Nanobody design against a putative Actinomycetes redoxin

The target was a putative redoxin from Actinomycetes, and the sequence used may be just one domain of it. The site combined helical surfaces with loops and the end of a strand. All structures and outcomes here were computed, and none was tested experimentally.

Target sequence: MDSTQTPTVTLITKPGCHLCTLARDVVVRVTGELGVGFEEQSLPDIADPDPMWWEQIPVTLIDGETHDYWRVSERRLRSELSQRMGTARSA

Starting nanobody sequence: QVQLQESGGGLVQAGGSLRLSCKASGITLSDYLTTWYRQAPGKERELVALIDDESTIFTVDSVKGRFTISRDNVQNTVYLEMNNLKPEDTAVYYCNAFSYATDDEYWGQGTQVTVSS

Co-folded model of the target and the binder:
């Protein structure tokens, strides 16, 4: 019943990254509030990563597609995820 | 109220130099992630360089060694020093300021850089 049709947000990070800490706080909060999947991947541990990611950390992906990099806006992330979940507004 | 004002663009021959300025009013840029973007006609806007609130700097590989970003906290201004300019650098350059603390984002209106061969 609880379908996996909701989007998944992936945050690509690396150790010791200040910008990654700031982005993680936003992504964790938004995905938790919307009930969508969240995963974090450490770039040094990824096999065959997109080579652009080394210059773009942190990278925010939604269902494998780049949403933003270097920063992430709470309002823009929430808006994009809500659109992917359909047209119905919660109420 | 909040304004980012870019300046320093213009027409320059290949190999030349320009310094772009992004002067802010209504916000303190040292609290912001400030990014230079550029957009050529018919192309997507792309990042060029950024400086964050801890003065960490990043510059994309295509301009590394030629472009340098910096911030003057007294003048509340972020600069982009552009050296050894090439025709492919021709674009409108935009300043962007983003704050995680407020989720606010501001854009300047852009300044045209044109590099002739």
């Amino acid at each position: 019943m609880d379908s996996t049709q909701t989007p998944t947000v992936t945050l690509i990070t690396k150790p010791g990254c200040h910008l990654c800490t700031l982005a993680r706080d936003v992504v964790v909060r938004v995905t938790g509030e919307l009930g969508v999947g969240f995963e974090e991947q450490s770039l040094p541990d990824i096999a065959d990563p997109d080579p652009m990611w080394w210059e773009q950390i942190p990278v925010t992906l939604i269902d494998g597609e780049t949403h933003d990099y270097w920063r992430v806006s709470e309002r823009r992330l929430r808006s994009e995820l809500s659109q992917r979940m359909g047209t119905a507004r919660s109420a | 109220q909040v304004q980012l004002q870019e300046s320093g663009g213009g027409l320059v021959q290949a190999g030349g130099s320009l310094r772009l300025s992004c002067k802010a009013s209504g916000i303190t840029l040292s609290d912001y992630l400030t990014t230079w973007y550029r957009q050529a006609p018919g192309k997507e806007r792309e990042l060029v360089a950024l400086i964050d609130d801890e003065s960490t700097i990043f510059t994309v590989d295509s301009v590394k060694g030629r472009f340098t970003i910096s911030r003057d906290n007294v003048q509340n201004t972020v600069y982009l020093e552009m050296n050894n300019l090439k025709p492919e650098d021709t674009a409108v350059y935009y300043c962007n300021a983003f704050s995680y603390a407020t989720d606010d984002e501001y854009w300047g209106q852009g300044t045209q850089v044109t590099v002739s061969s």

Numbering runs sequentially along each chain rather than by an antibody scheme. In the starting design, the binder's CDR2 lay near target H18, L19, E55 and W70, while its CDR3 reached target L22, A23, V26 and the stretch from R71 to R76.

Introducing Y to L at position 100 and E to Y at position 105 greatly decreased predicted affinity. Binder Y100 had lain against target L22, A23, V26, R71 and V72 and hydrogen-bonded to the V72 backbone, while binder E105 had formed salt bridges with target R71 and R76. The variant could not be placed reliably. Either the lost ring or the lost charge could have been responsible.

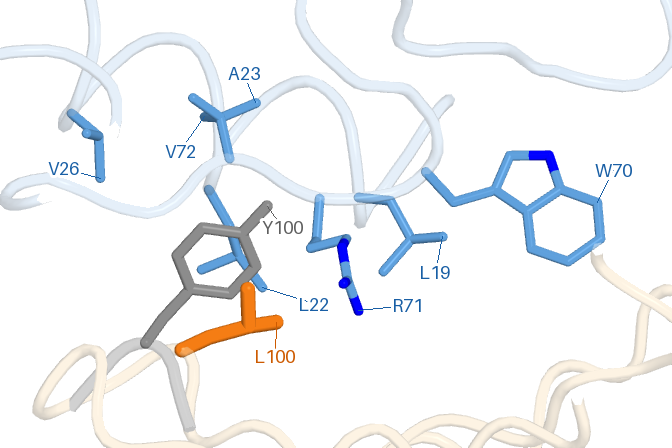
Y to L at position 100, overlaid on the earlier pose near target L22, V26 and V72, with the old side chain gray, the new one orange and target residues blue. Dashes in these pictures mark polar contacts in a single prediction; the text follows the consensus of the predictions, so the two can differ.

Mutating F to L at position 98 and E to L at position 105 severely compromised predicted affinity. Binder F98 had rested against target R71 and S73, and no convincing complex emerged. This pair also removed the acid at 105, which cast suspicion on that loss without isolating it.

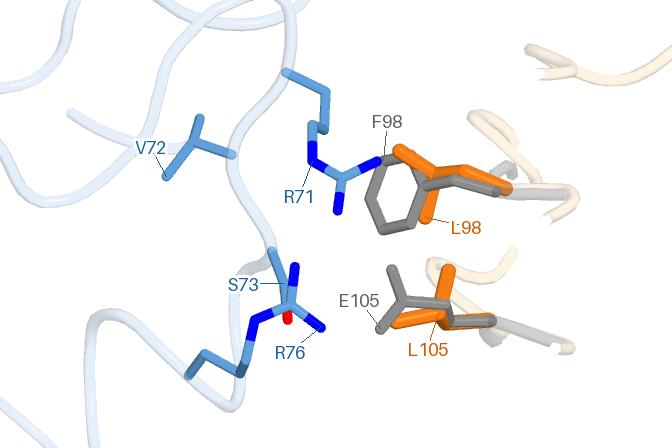
F to L at position 98 and E to L at position 105, overlaid on the earlier pose by target R71, S73 and R76.

D to L at position 103 yielded a binder expected to grip the target far less firmly than the best design so far, still the starting one. Binder D103 had hydrogen-bonded to target S73 and the backbone of E74 and R75, and formed a salt bridge with R75. Leucine is similar in shape but has no polar side-chain atoms, which probably explains why the variant found no dependable pose.

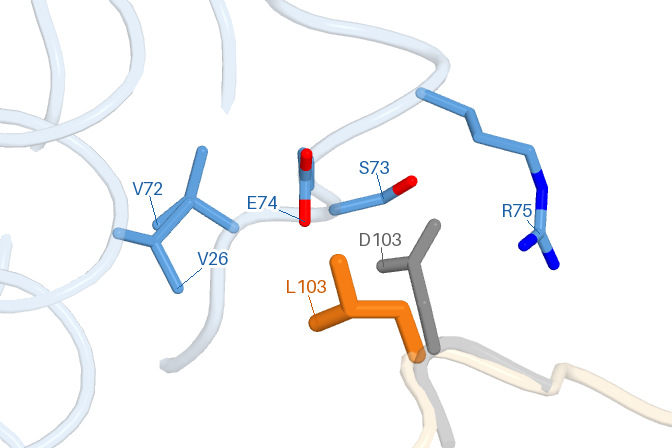
D to L at position 103, overlaid on the earlier pose by target S73, E74 and R75.

Introducing F to W at position 98 and Y to W at position 100 lowered predicted affinity. In CDR3, W98 added contact with target V72, and W100 covered the same residues as the tyrosine but lost its hydrogen bond to the V72 backbone. Binder D103 also lost its bond to the target E74 backbone. The larger rings may have gained surface at the cost of polar fit.

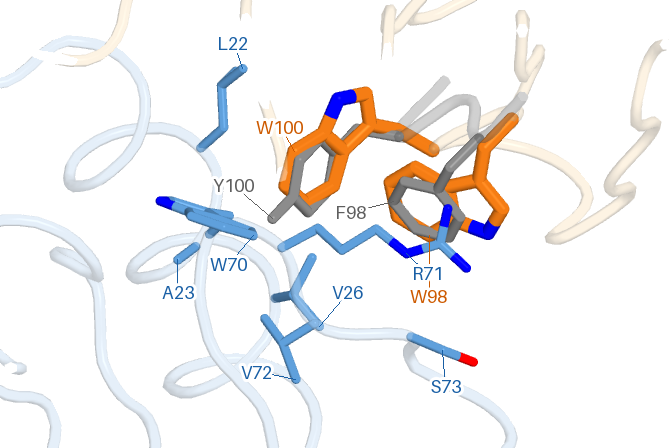
F to W at position 98 and Y to W at position 100, with target L22, V26, R71, V72 and S73.

Engineered into the best design so far, D to G at position 103 sharply loosened predicted binding. The binding mode became uncertain. With both leucine and glycine faring badly, the aspartate's bonds to target S73, E74 and R75 looked like the missing ingredient.

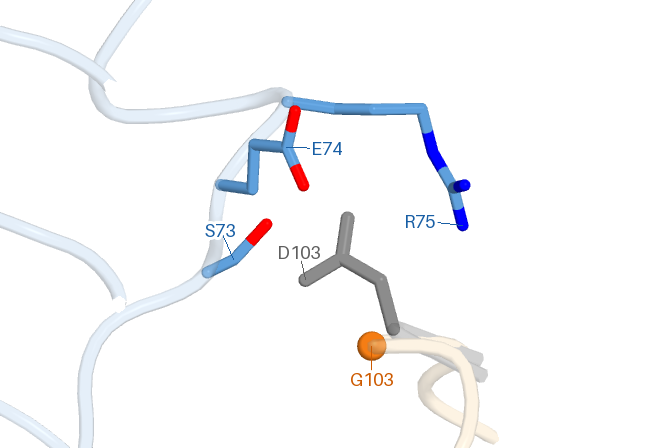
D to G at position 103, overlaid on the earlier pose by target S73, E74 and R75.

Against the target, the variant with F to N at position 58 was predicted to perform better than the best design so far, and replaced it. In CDR2, F58 had touched target E55 and W70, whereas N58 touched only W70. Binder T35 gained contact with W70 as well, so the smaller residue may have let that ring settle closer to the binder.

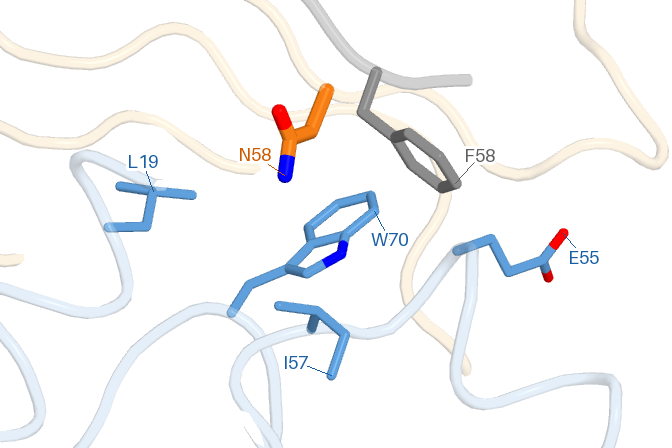
F to N at position 58, with target E55 and W70.

Introducing L to R at position 33 greatly decreased predicted affinity. In the best design so far, this CDR1 leucine sat against target L19. The arginine variant had no trustworthy pose, plausibly because a long, charged side chain suited that hydrophobic spot poorly.

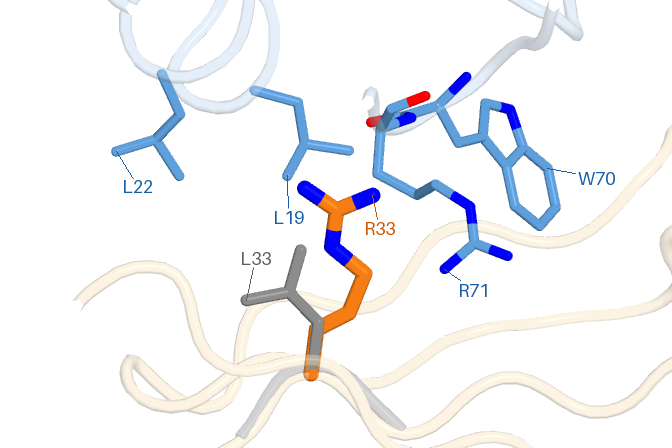
L to R at position 33, overlaid on the earlier pose by target L19 and W70.

The E to L mutation at position 54 spared predicted affinity, leaving it about the same, and was not carried forward. Both side chains leaned on target H18 from CDR2, suggesting that this contact did not need a charge.

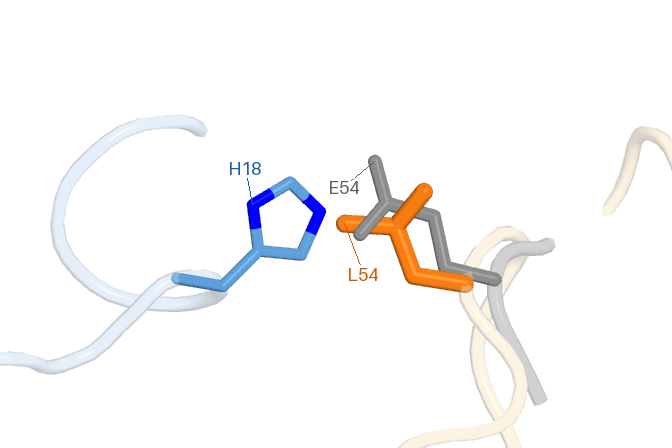
E to L at position 54, with target H18.

N to D at position 58 with N to R at position 96 yielded a binder predicted to hold the target much less firmly. Binder N58 had touched target W70, and binder N96, in CDR3, had hydrogen-bonded to target R71. The complex could no longer be modelled with confidence. Each new charge might have met a like one on the target, D58 near E55 and R96 near R71.

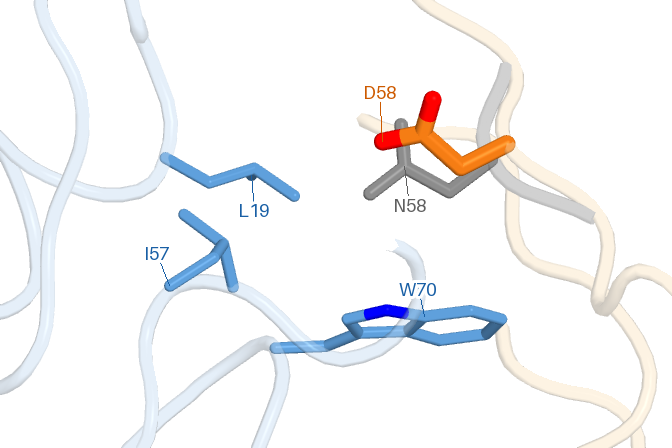
N to D at position 58, overlaid on the earlier pose by target L19, I57 and W70.

Introducing N to R at position 58 and N to Y at position 96 raised predicted affinity, and both mutations were kept. Binder R58 left target W70 and hydrogen-bonded to the backbone of target E55 and I57, a natural role for arginine's long reach. Binder Y96 retained a hydrogen bond to target R71 and added ring contact with W70 and R71. Binder L33 and the framework residue Y37 now met W70 too, with Y37 moving its hydrogen bond there from R71, although binder V60 lost touch with it. The gain may have come from enclosing W70, from the new backbone bonds, or from both.

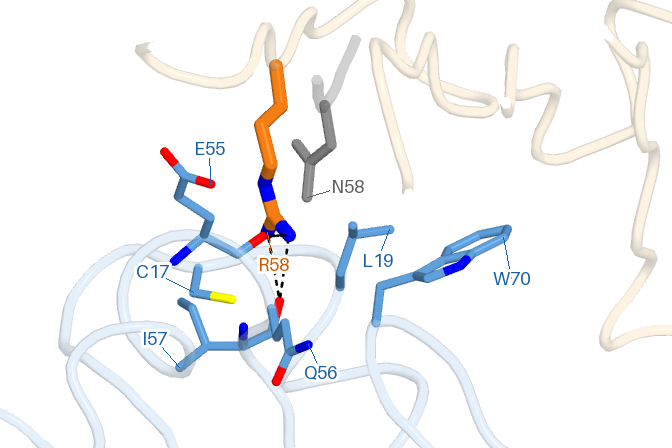
N to R at position 58, with target E55, I57 and W70.

Engineered into this new best design, Y to N at position 96 and F to W at position 98 greatly weakened modelled binding. Binder N96 still bonded to target R71, and binder W98 again reached target V72. However, binder positions 33, 35 and 96 all lost contact with target W70, and binder Y37 lost its hydrogen bond to it. New contacts from binder R58 to target L19 and W70 apparently did not compensate.

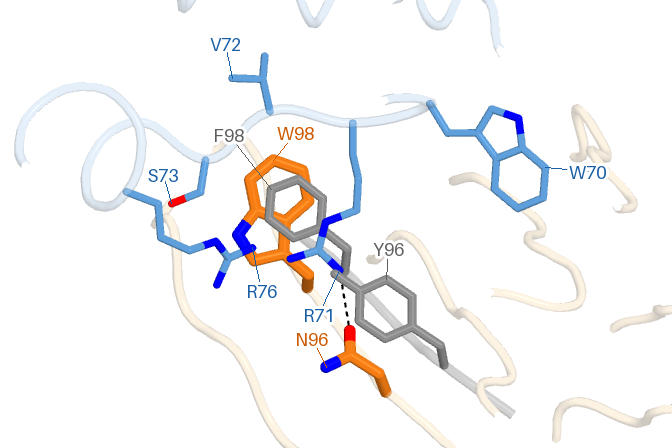
Y to N at position 96 and F to W at position 98, with target W70, R71 and V72.

The variant with D to N at position 52 and E to G at position 54 was predicted to perform far worse than the best design so far. Binder D52 had only grazed target H18 and L19, and N52 grazed L19 alone. G54 gave up the contact with H18, binder D53 lost its hydrogen bond to H18, and binder L33 parted from L19. Since leucine had been tolerated at 54, lost bulk or a more flexible loop seemed likelier than lost charge there, though the mutation at 52 could also have been the cause.

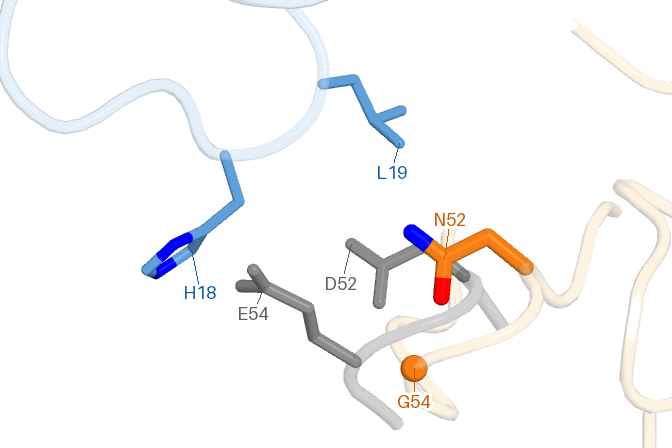
D to N at position 52 and E to G at position 54, with target H18 and L19.

Introducing Y to W at position 96 decreased predicted affinity by a wide margin, leaving no credible pose. The tyrosine had fitted against target W70 and R71 while hydrogen-bonding to the latter. Tryptophan is larger and lacks the hydroxyl, so being aromatic was apparently not enough.

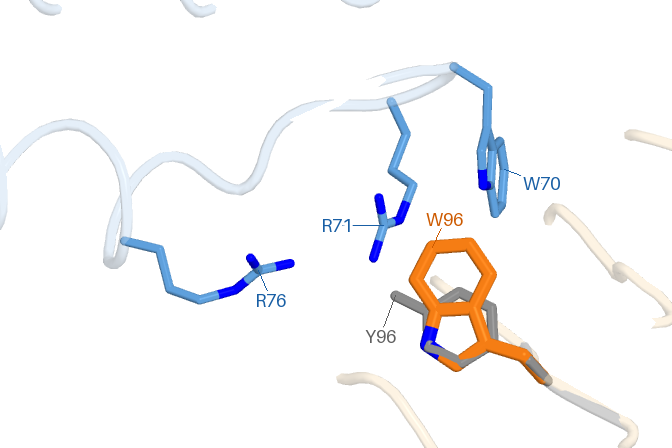
Y to W at position 96, overlaid on the earlier pose by target W70 and R71.

Mutating L to V at position 33 and Y to N at position 96 compromised predicted affinity. The shorter binder V33 no longer reached target L19 or W70, and binder N96 kept only the bond to target R71. Binder T35 and Y37 also came away from W70, with Y37 bonding to R71 again. Both reversions to N96 thus uncovered W70, which pointed to a role for the tyrosine, although neither tested it alone.

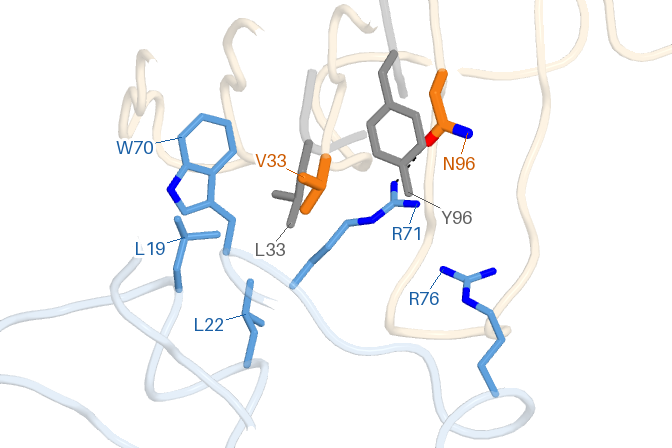
L to V at position 33 and Y to N at position 96, with target L19, W70 and R71.

E to K at position 105 gave a binder with a far weaker predicted grip on the target. It put a positive charge where the glutamate had paired with target R71 and R76, and no stable placement was found. Repulsion was a likely cause, and the earlier tyrosine and leucine variants were consistent with a need for an acid here.

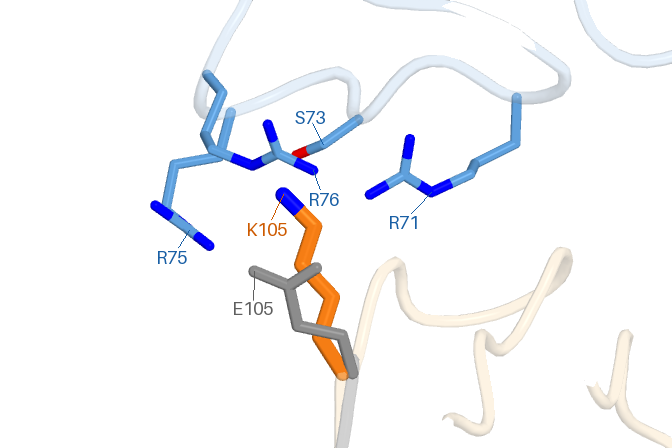
E to K at position 105, overlaid on the earlier pose by target R71 and R76.

Introducing T to K at position 56 and E to D at position 105 raised predicted affinity, and both were kept. Neither residue at binder position 56, in CDR2, touched the target consistently. Binder D105 retained the salt bridge to target R76 but lost the one to R71. The contacts did not explain the gain.

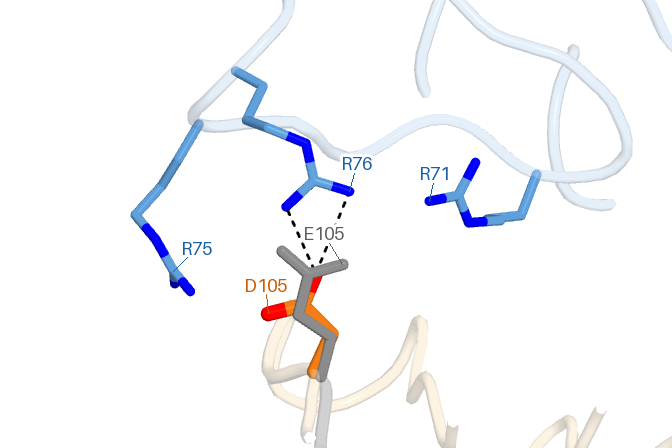
E to D at position 105, with target R71 and R76.

That variant was the best overall, with a confidently modelled interface and much stronger predicted binding than the start. It carried T to K at position 56, F to R at position 58, N to Y at position 96 and E to D at position 105.

Final nanobody sequence: QVQLQESGGGLVQAGGSLRLSCKASGITLSDYLTTWYRQAPGKERELVALIDDESKIRTVDSVKGRFTISRDNVQNTVYLEMNNLKPEDTAVYYCYAFSYATDDDYWGQGTQVTVSS

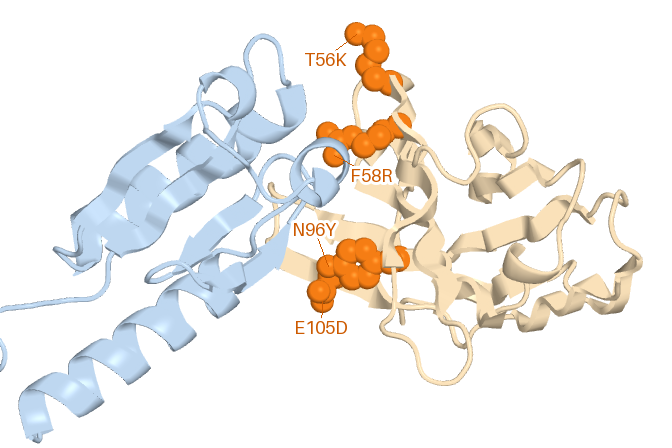
The final complex, with the target pale blue, the binder pale orange and side chains that differ from the start as orange spheres.

For this target, the predictions favored an acidic CDR3, with binder D103 at target S73 to R75, D104 at R75 and an acid at 105 facing R76. They favored enclosing target W70 with binder L33, T35, Y37, L47, L50 and Y96, alongside binder R58 reaching the target backbone at E55 and I57. Binder F98 suited target R71 and S73, and binder Y100 suited the hydrophobic patch of target L22, A23, V26 and V72. Binder position 54 accepted glutamate or leucine against target H18. The predictions argued against replacing D103 with leucine or glycine, and against lysine at 105, arginine at 33 or tryptophan at 96. Less certainly, because these came in pairs, they also disfavored tryptophan at 98 or 100, uncharged residues at 105, and trimming the side chains at 33, 54 or 96.